# Fitting a nanobody to an acidic protein surface

A surface that mixes glutamates with exposed nonpolar side chains poses a double problem: a binder must cover the hydrophobic patches while compensating any carboxylates it deprives of water. The site considered here, on a lipoyl domain-containing protein from Comamonadaceae, is of this kind.

Target sequence: MRRELLVPKLGLTMAEGTLVEWMVKPGDAFRADQSIFVIESEKAATEIPAEADGTLLEITAELGATLAVGTVIGFWDDGAAGAGATAGAPSPPTSAQPPAPA

Starting nanobody: QVQLVESGGGLVQAGGTLKLSCAASGSTSSILGMAWYRQAPGKQRELVASITRYDGTLYADSVKGRFTISKDNAENTLYLRMNSLKPEDTAVYYCKALARIRGRLVEYWGQGTQVTVSS

In silico complex, binder last:
Amino acid sequence: MRRELLVPKLGLTMAEGTLVEWMVKPGDAFRADQSIFVIESEKAATEIPAEADGTLLEITAELGATLAVGTVIGFWDDGAAGAGATAGAPSPPTSAQPPAPA
Amino acid sequence: QVQLVESGGGLVQAGGTLKLSCAASGSTSSILGMAWYRQAPGKQRELVASITRYDGTLYADSVKGRFTISKDNAENTLYLRMNSLKPEDTAVYYCKALARIRGRLVEYWGQGTQVTVSS
Repeated sequence: MRRELLVPKLGLTMAEGTLVEWMVKPGDAFRADQSIFVIESEKAATEIPAEADGTLLEITAELGATLAVGTVIGFWDDGAAGAGATAGAPSPPTSAQPPAPA
Repeated sequence: QVQLVESGGGLVQAGGTLKLSCAASGSTSSILGMAWYRQAPGKQRELVASITRYDGTLYADSVKGRFTISKDNAENTLYLRMNSLKPEDTAVYYCKALARIRGRLVEYWGQGTQVTVSS
């Protein structure tokens, strides 16, 4: 199933973080708990682990971007069948829309 | 310090191909990623493509399938191969590097190279 990759909330007061590294590229498979990108906040850089096995599909944010918590920075496939079309899973609106290009 | 020098721009007919180069020098081991931006007259500078030091690429929708970003780590050179050029691709193209210098993120920019696509 195609899933969004988001800037995580790393602390209670964090409103934004800076994307400083991708450790995988589109087409790469990864394992649960494998570090896939790095977010830097005021206090530290944190490697962000994958929540499950998957494959990176797309990067949508450039390195150096300072982004609000919850901003989509990529897409990944968790390998589950029936993504959205058959499972009755809601289309996606975690916030009002998918990331706009731009 | 990082220094960036672009080359390879010029005048080309619609449908044509150009390859831009950006030679990086100085503290190049500090570079986390590089990118091509462009600015057309009267428009804001926009990202064209970026590449990370682990070869993760990002392309603007307007250039996907036509442009390819790549790098040569041995020569510290970033490339942009531009195929199927359109008049809308006319712009000054800038190389950017994102580096970490003494714990701080710093952007470095080249002076730009003109690409002009005639119809």

Numbering runs sequentially along each chain and follows no antibody scheme. All structures and effects are computed from a structural model, so they are plausible but untested by experiment.

Initially, binder Y37, L47, S50, L58 and K96 surround target E62, while binder R53, K64 and R100 form salt bridges with target E21, E58 and E40, respectively. Every mutation is made in the binder, and each variant is compared with its parent, the best design so far.

## S50→N + R53→S

In CDR2, S50 rests against target E62 and R53 pairs with target E21. Changing both sharply reduces predicted binding. The variant has no reliable placement; loss of the ion pair is a plausible cause, though the mutations cannot be separated.

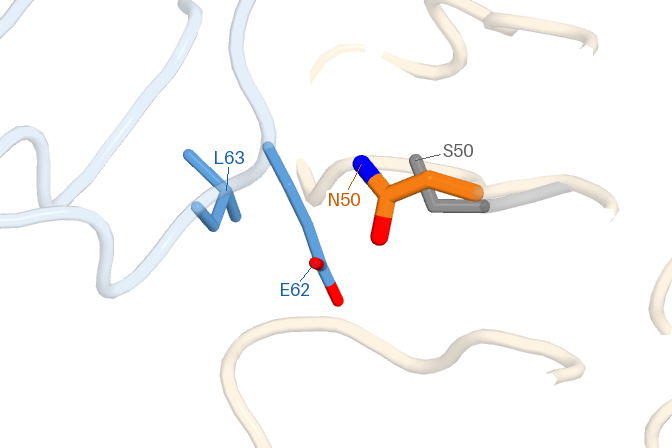
S50→N overlaid on the parent's pose near target E62 and L63, with the old side chain gray, the new one orange and target residues blue. The close-ups each come from a single predicted structure, whose polar contacts are dashed; the text goes by what most predictions agree on, which may be fewer bonds.

## R53→I

Here only the arginine paired with target E21 changes. The variant is far less likely to bind, by the model, and lacks a dependable pose. This suggests that E21 needs a positive partner, which isoleucine cannot supply.

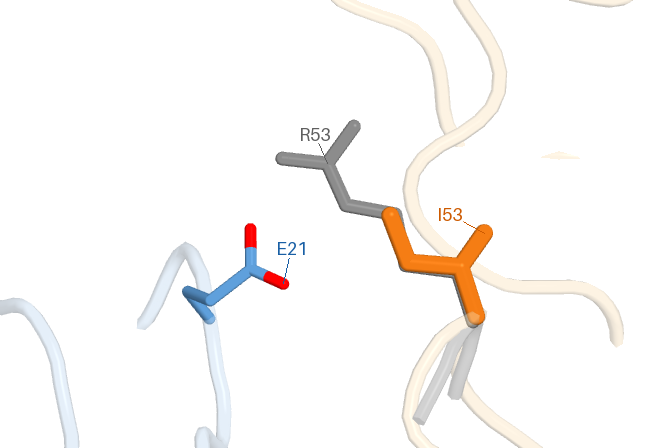
R53→I overlaid on the parent's pose beside target E21.

## D55→G

D55 in CDR2 only grazes target K25. With glycine, predicted affinity decreases. The new residue keeps no steady target contact, and may forfeit a weak charge attraction or loosen the loop.

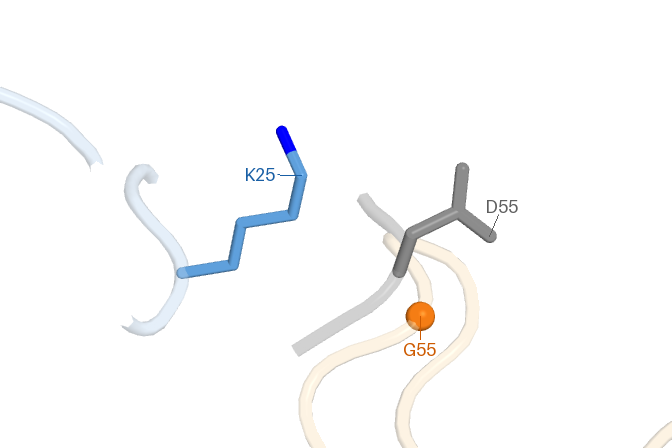
D55→G beside target K25.

## L32→Y + L98→F

Two leucines become aromatic: L32 in CDR1, which brushes target V20 and L63, and L98 in CDR3, which lies against target L63 and G64. The result is a much poorer predicted binder. No convincing complex emerges, perhaps because one or both rings are too bulky.

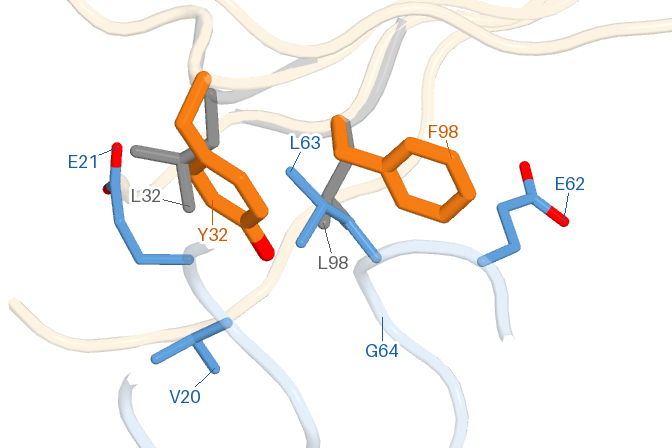
L32→Y + L98→F overlaid on the parent's pose near target V20, L63 and G64.

## R100→K

Lysine replaces the CDR3 arginine that pairs with target E40. Predicted binding is reduced. The salt bridge survives, so charge alone does not explain the difference; arginine's broader guanidinium group may engage the carboxylate better.

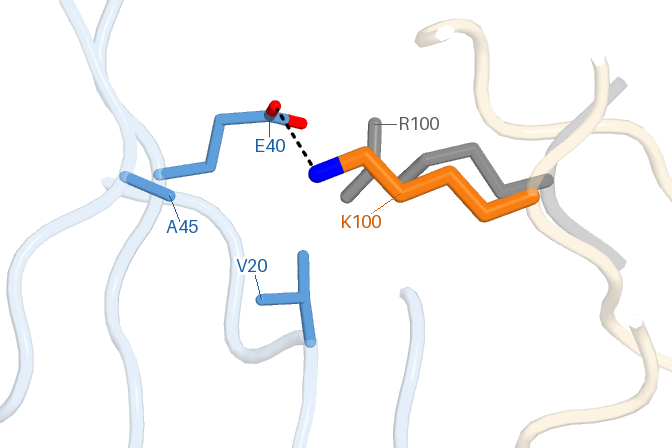
R100→K with target V20, E40 and A45.

## D55→I

The aspartate at the fringe of target K25 now becomes branched and hydrophobic. Predicted affinity decreases steeply, and the model cannot place the binder with confidence. So slight a contact hardly explains this, but the glycine and isoleucine results together hint that D55 supports the loop's shape.

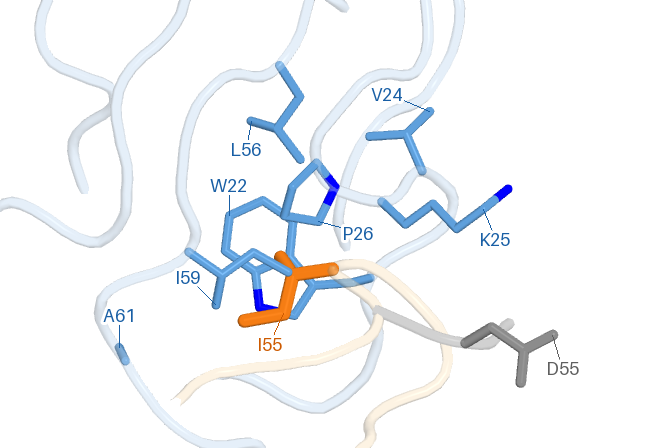
D55→I overlaid on the parent's pose near target W22, K25 and P26.

## E107→R

This mutation reverses the charge of a CDR3 residue with no stable target contact. The modelled interface improves. R107 donates a hydrogen bond to the backbone of target G64, and its positive charge probably suits the acidic surface. The variant becomes the parent.

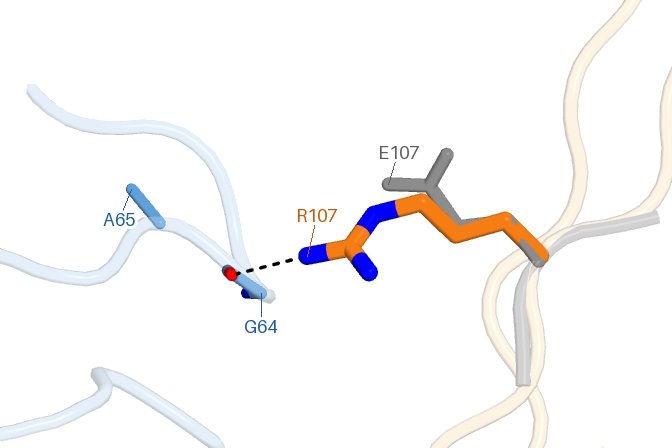
E107→R with target G64 and A65.

## L32→E

L32, in light contact with target V20 and L63, becomes glutamate. By the model, binding is now much less likely. No trustworthy pose is found, plausibly because a carboxylate suits neither these nonpolar neighbours nor the acidic surroundings.

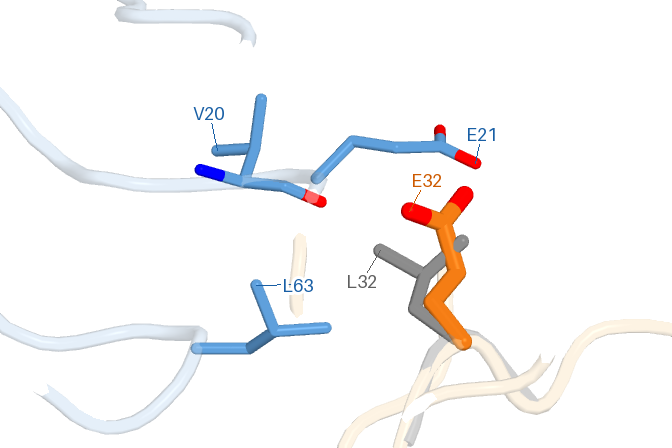
L32→E overlaid on the parent's pose near target V20, E21 and L63.

## G33→L + R100→I

G33 in CDR1 just reaches target L63, while R100 pairs with target E40. Making both hydrophobic greatly reduces predicted binding and leaves the placement uncertain. Crowding at position 33, loss of the salt bridge, or both could be responsible.

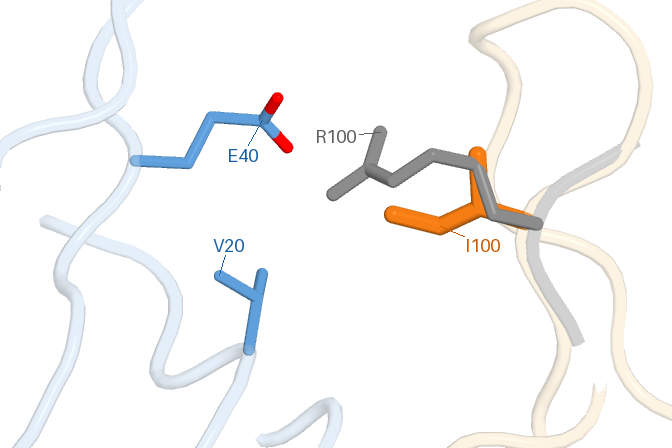
R100→I overlaid on the parent's pose near target V20 and E40.

## G56→V + K96→Y

G56 in CDR2 skims target K25, P26 and I59, and K96 in CDR3 forms a salt bridge with target E62. This variant is a far poorer predicted binder, with no well-defined complex. Depriving the enclosed E62 of its countercharge is probably costly, although valine may also fit badly.

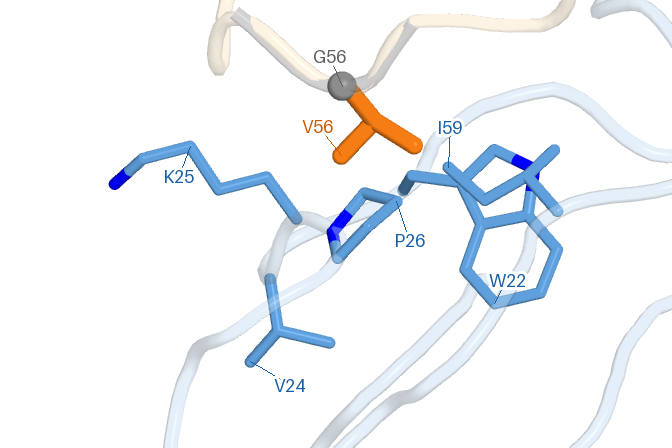
G56→V overlaid on the parent's pose near target K25, P26 and I59.

## T52→N

T52 in CDR2 nestles against target W22 and L63. With asparagine, the modelled interface deteriorates markedly. N52 retains only the L63 contact; binder Y54 now meets target W22, and binder L58 leaves target I59. Threonine's compact, methyl-bearing side chain seems better matched to this nonpolar patch.

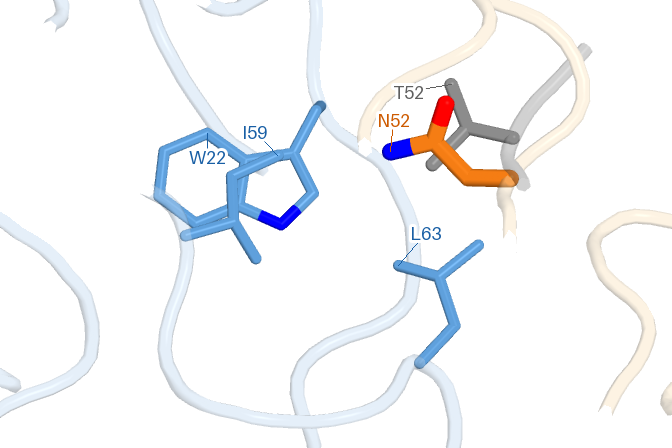
T52→N with target W22, I59 and L63.

## L98→Q + L105→N

Amides replace two CDR3 leucines: L98, against target L63 and G64, and L105, against target V20. Predicted affinity decreases greatly. Yet both positions keep their neighbours, and N105 adds a hydrogen bond to target E40. Binder L32 and Y54 also settle against target V20 and W22, respectively, and binder K96 hydrogen-bonds to the backbone of target L63. These contacts do not explain the loss, which may reflect the cost of burying polar groups.

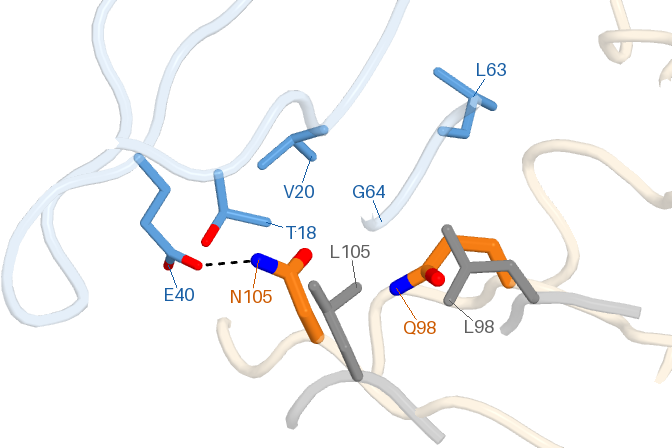
L98→Q + L105→N with target V20, E40, L63 and G64.

## Y54→D

Y54 in CDR2 leans on target E21. With aspartate there, the nanobody is less likely to bind, by the model. It adopts a different pose, in which D54 merely brushes target S41 and A44. Repulsion from E21 is a reasonable explanation.

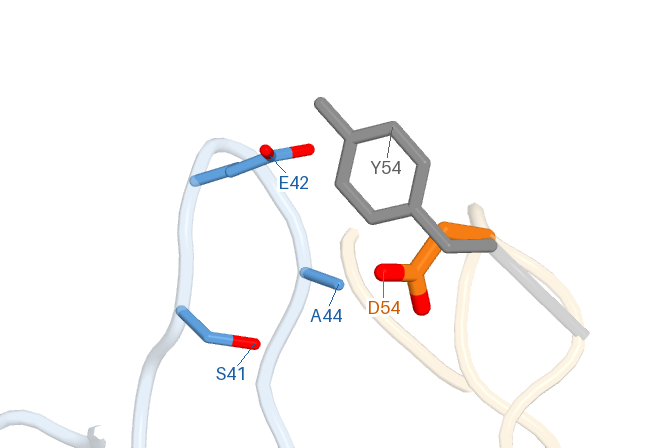
Y54→D near target S41, E42 and A44, with the parent overlaid on the new pose.

## T52→E

Glutamate replaces the threonine beside target W22 and L63. Predicted binding is strongly reduced. E52 keeps both contacts, but binder R53 and Y54 lose their hold on target E21. As with asparagine, a larger, more polar residue appears to disturb its neighbours.

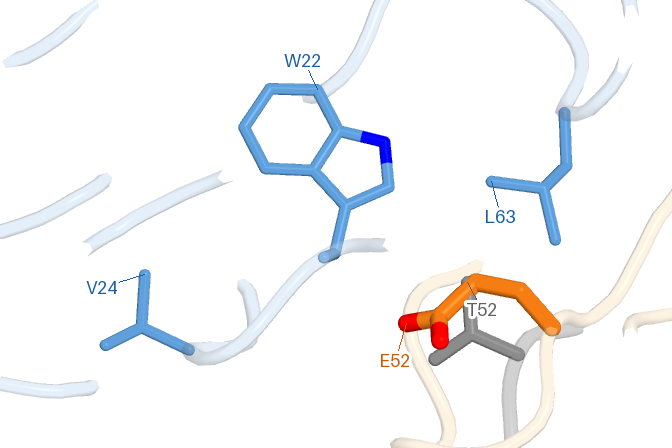
T52→E with target W22, V24 and L63.

## L98→P + R107→F

L98 covers target L63 and G64, and R107 hydrogen-bonds to the G64 backbone. Replacing both gives a much poorer predicted binder that cannot be reliably positioned. Phenylalanine's side chain cannot make that hydrogen bond, and proline may distort CDR3; their separate shares are unknown.

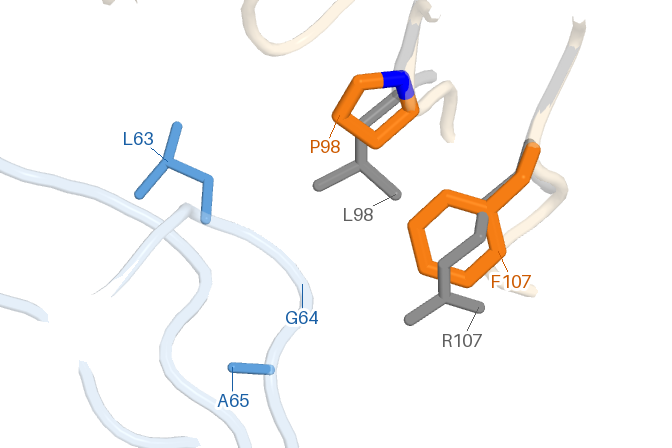
L98→P + R107→F overlaid on the parent's pose near target L63, G64 and A65.

## G56→A

A methyl group is added to the glycine lying loosely by target K25, P26 and I59. Predicted affinity increases. A56 fits against target W22 and K25, although binder T52 loses its W22 contact and binder D61 approaches the like-charged target E58. Filling a small gap apparently outweighs these costs, and A56 joins R107 in the parent.

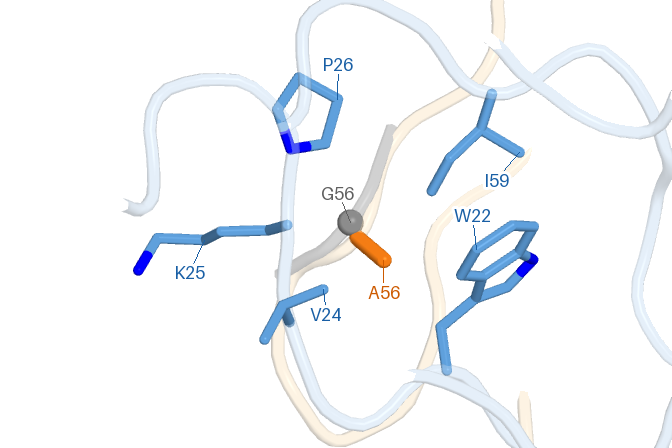
G56→A with target W22, K25, P26 and I59.

## Y54→R + T57→Y

In CDR2, Y54 lies against target E21, while T57 has only glancing contact with target P26 and I59. The double mutant is a better predicted binder and becomes the parent. R54 takes over the E21 salt bridge from binder R53 and contacts target M23, while Y57 rests on target P26. Both the relocated ion pair and the aromatic contact with proline may help, but neither is tested alone.

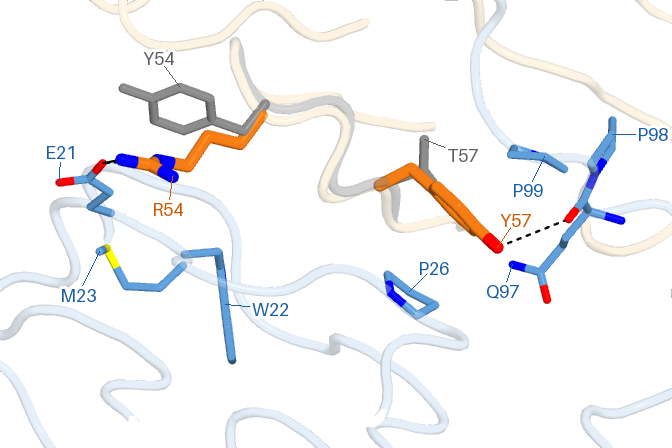
Y54→R + T57→Y near target E21, M23 and P26, with the previous parent overlaid on the new pose.

## A56→N + R100→K

A56 sits against target W22 and K25, and R100 pairs with target E40. With both mutations, the modelled interface deteriorates severely. Those contacts persist, N56 hydrogen-bonds to the backbone of target V24, and binder L105 gains contact with target T18 and V20. However, the pose shifts, parting binder S50 from target E62 and binder Y57 from target P26, though also moving binder D61 away from target E58. Lysine alone was less damaging in an earlier parent, so asparagine's size may add to the loss.

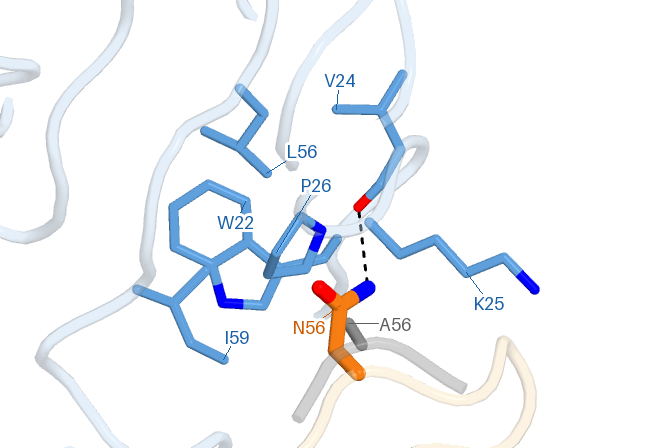
A56→N with target W22, V24, K25 and P26.

## What this target asks of a binder

The best design carries Y54→R + G56→A + T57→Y + E107→R. It is a far better predicted binder than the starting nanobody, and its interface is modelled with confidence.

Final sequence: QVQLVESGGGLVQAGGTLKLSCAASGSTSSILGMAWYRQAPGKQRELVASITRRDAYLYADSVKGRFTISKDNAENTLYLRMNSLKPEDTAVYYCKALARIRGRLVRYWGQGTQVTVSS

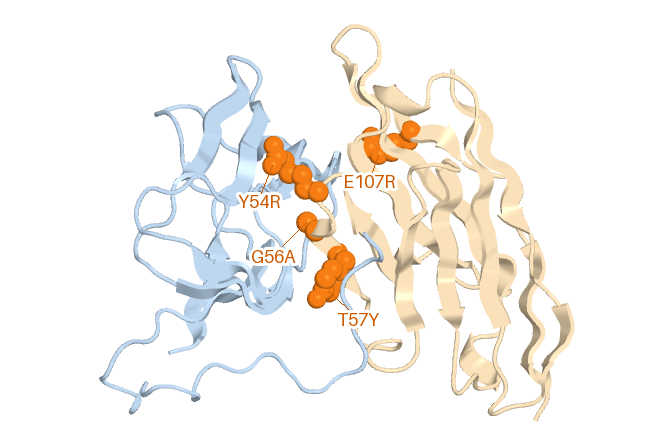
The final complex, with the target pale blue, the binder pale orange and side chains that differ from the start as orange spheres.

The predictions favor positive partners for the target's glutamates: binder R54 for E21, K64 for E58, K96 for E62, and R100, in preference to lysine, for E40. Binder Y37, L47 and S50 complete the enclosure of target E62, while binder R107 reaches the backbone of target G64.

Between these polar anchors, the model prefers closely fitted side chains: binder T52 and L98 against target L63, a small alanine at binder position 56 against target W22 and K25, and binder L58 along target I59 to A61. Binder Y57 covers target P26, though its benefit is seen only together with R54.

The predictions argue against new acidic residues at binder positions 32, 52 and 54, against replacing binder D55, and against leaving a target glutamate without its partner. Less certainly, because the evidence comes from paired mutations, they disfavor extra bulk at binder positions 32, 33 and 98, residues larger than alanine at 56, and polar replacements for the CDR3 leucines, even when new hydrogen bonds appear.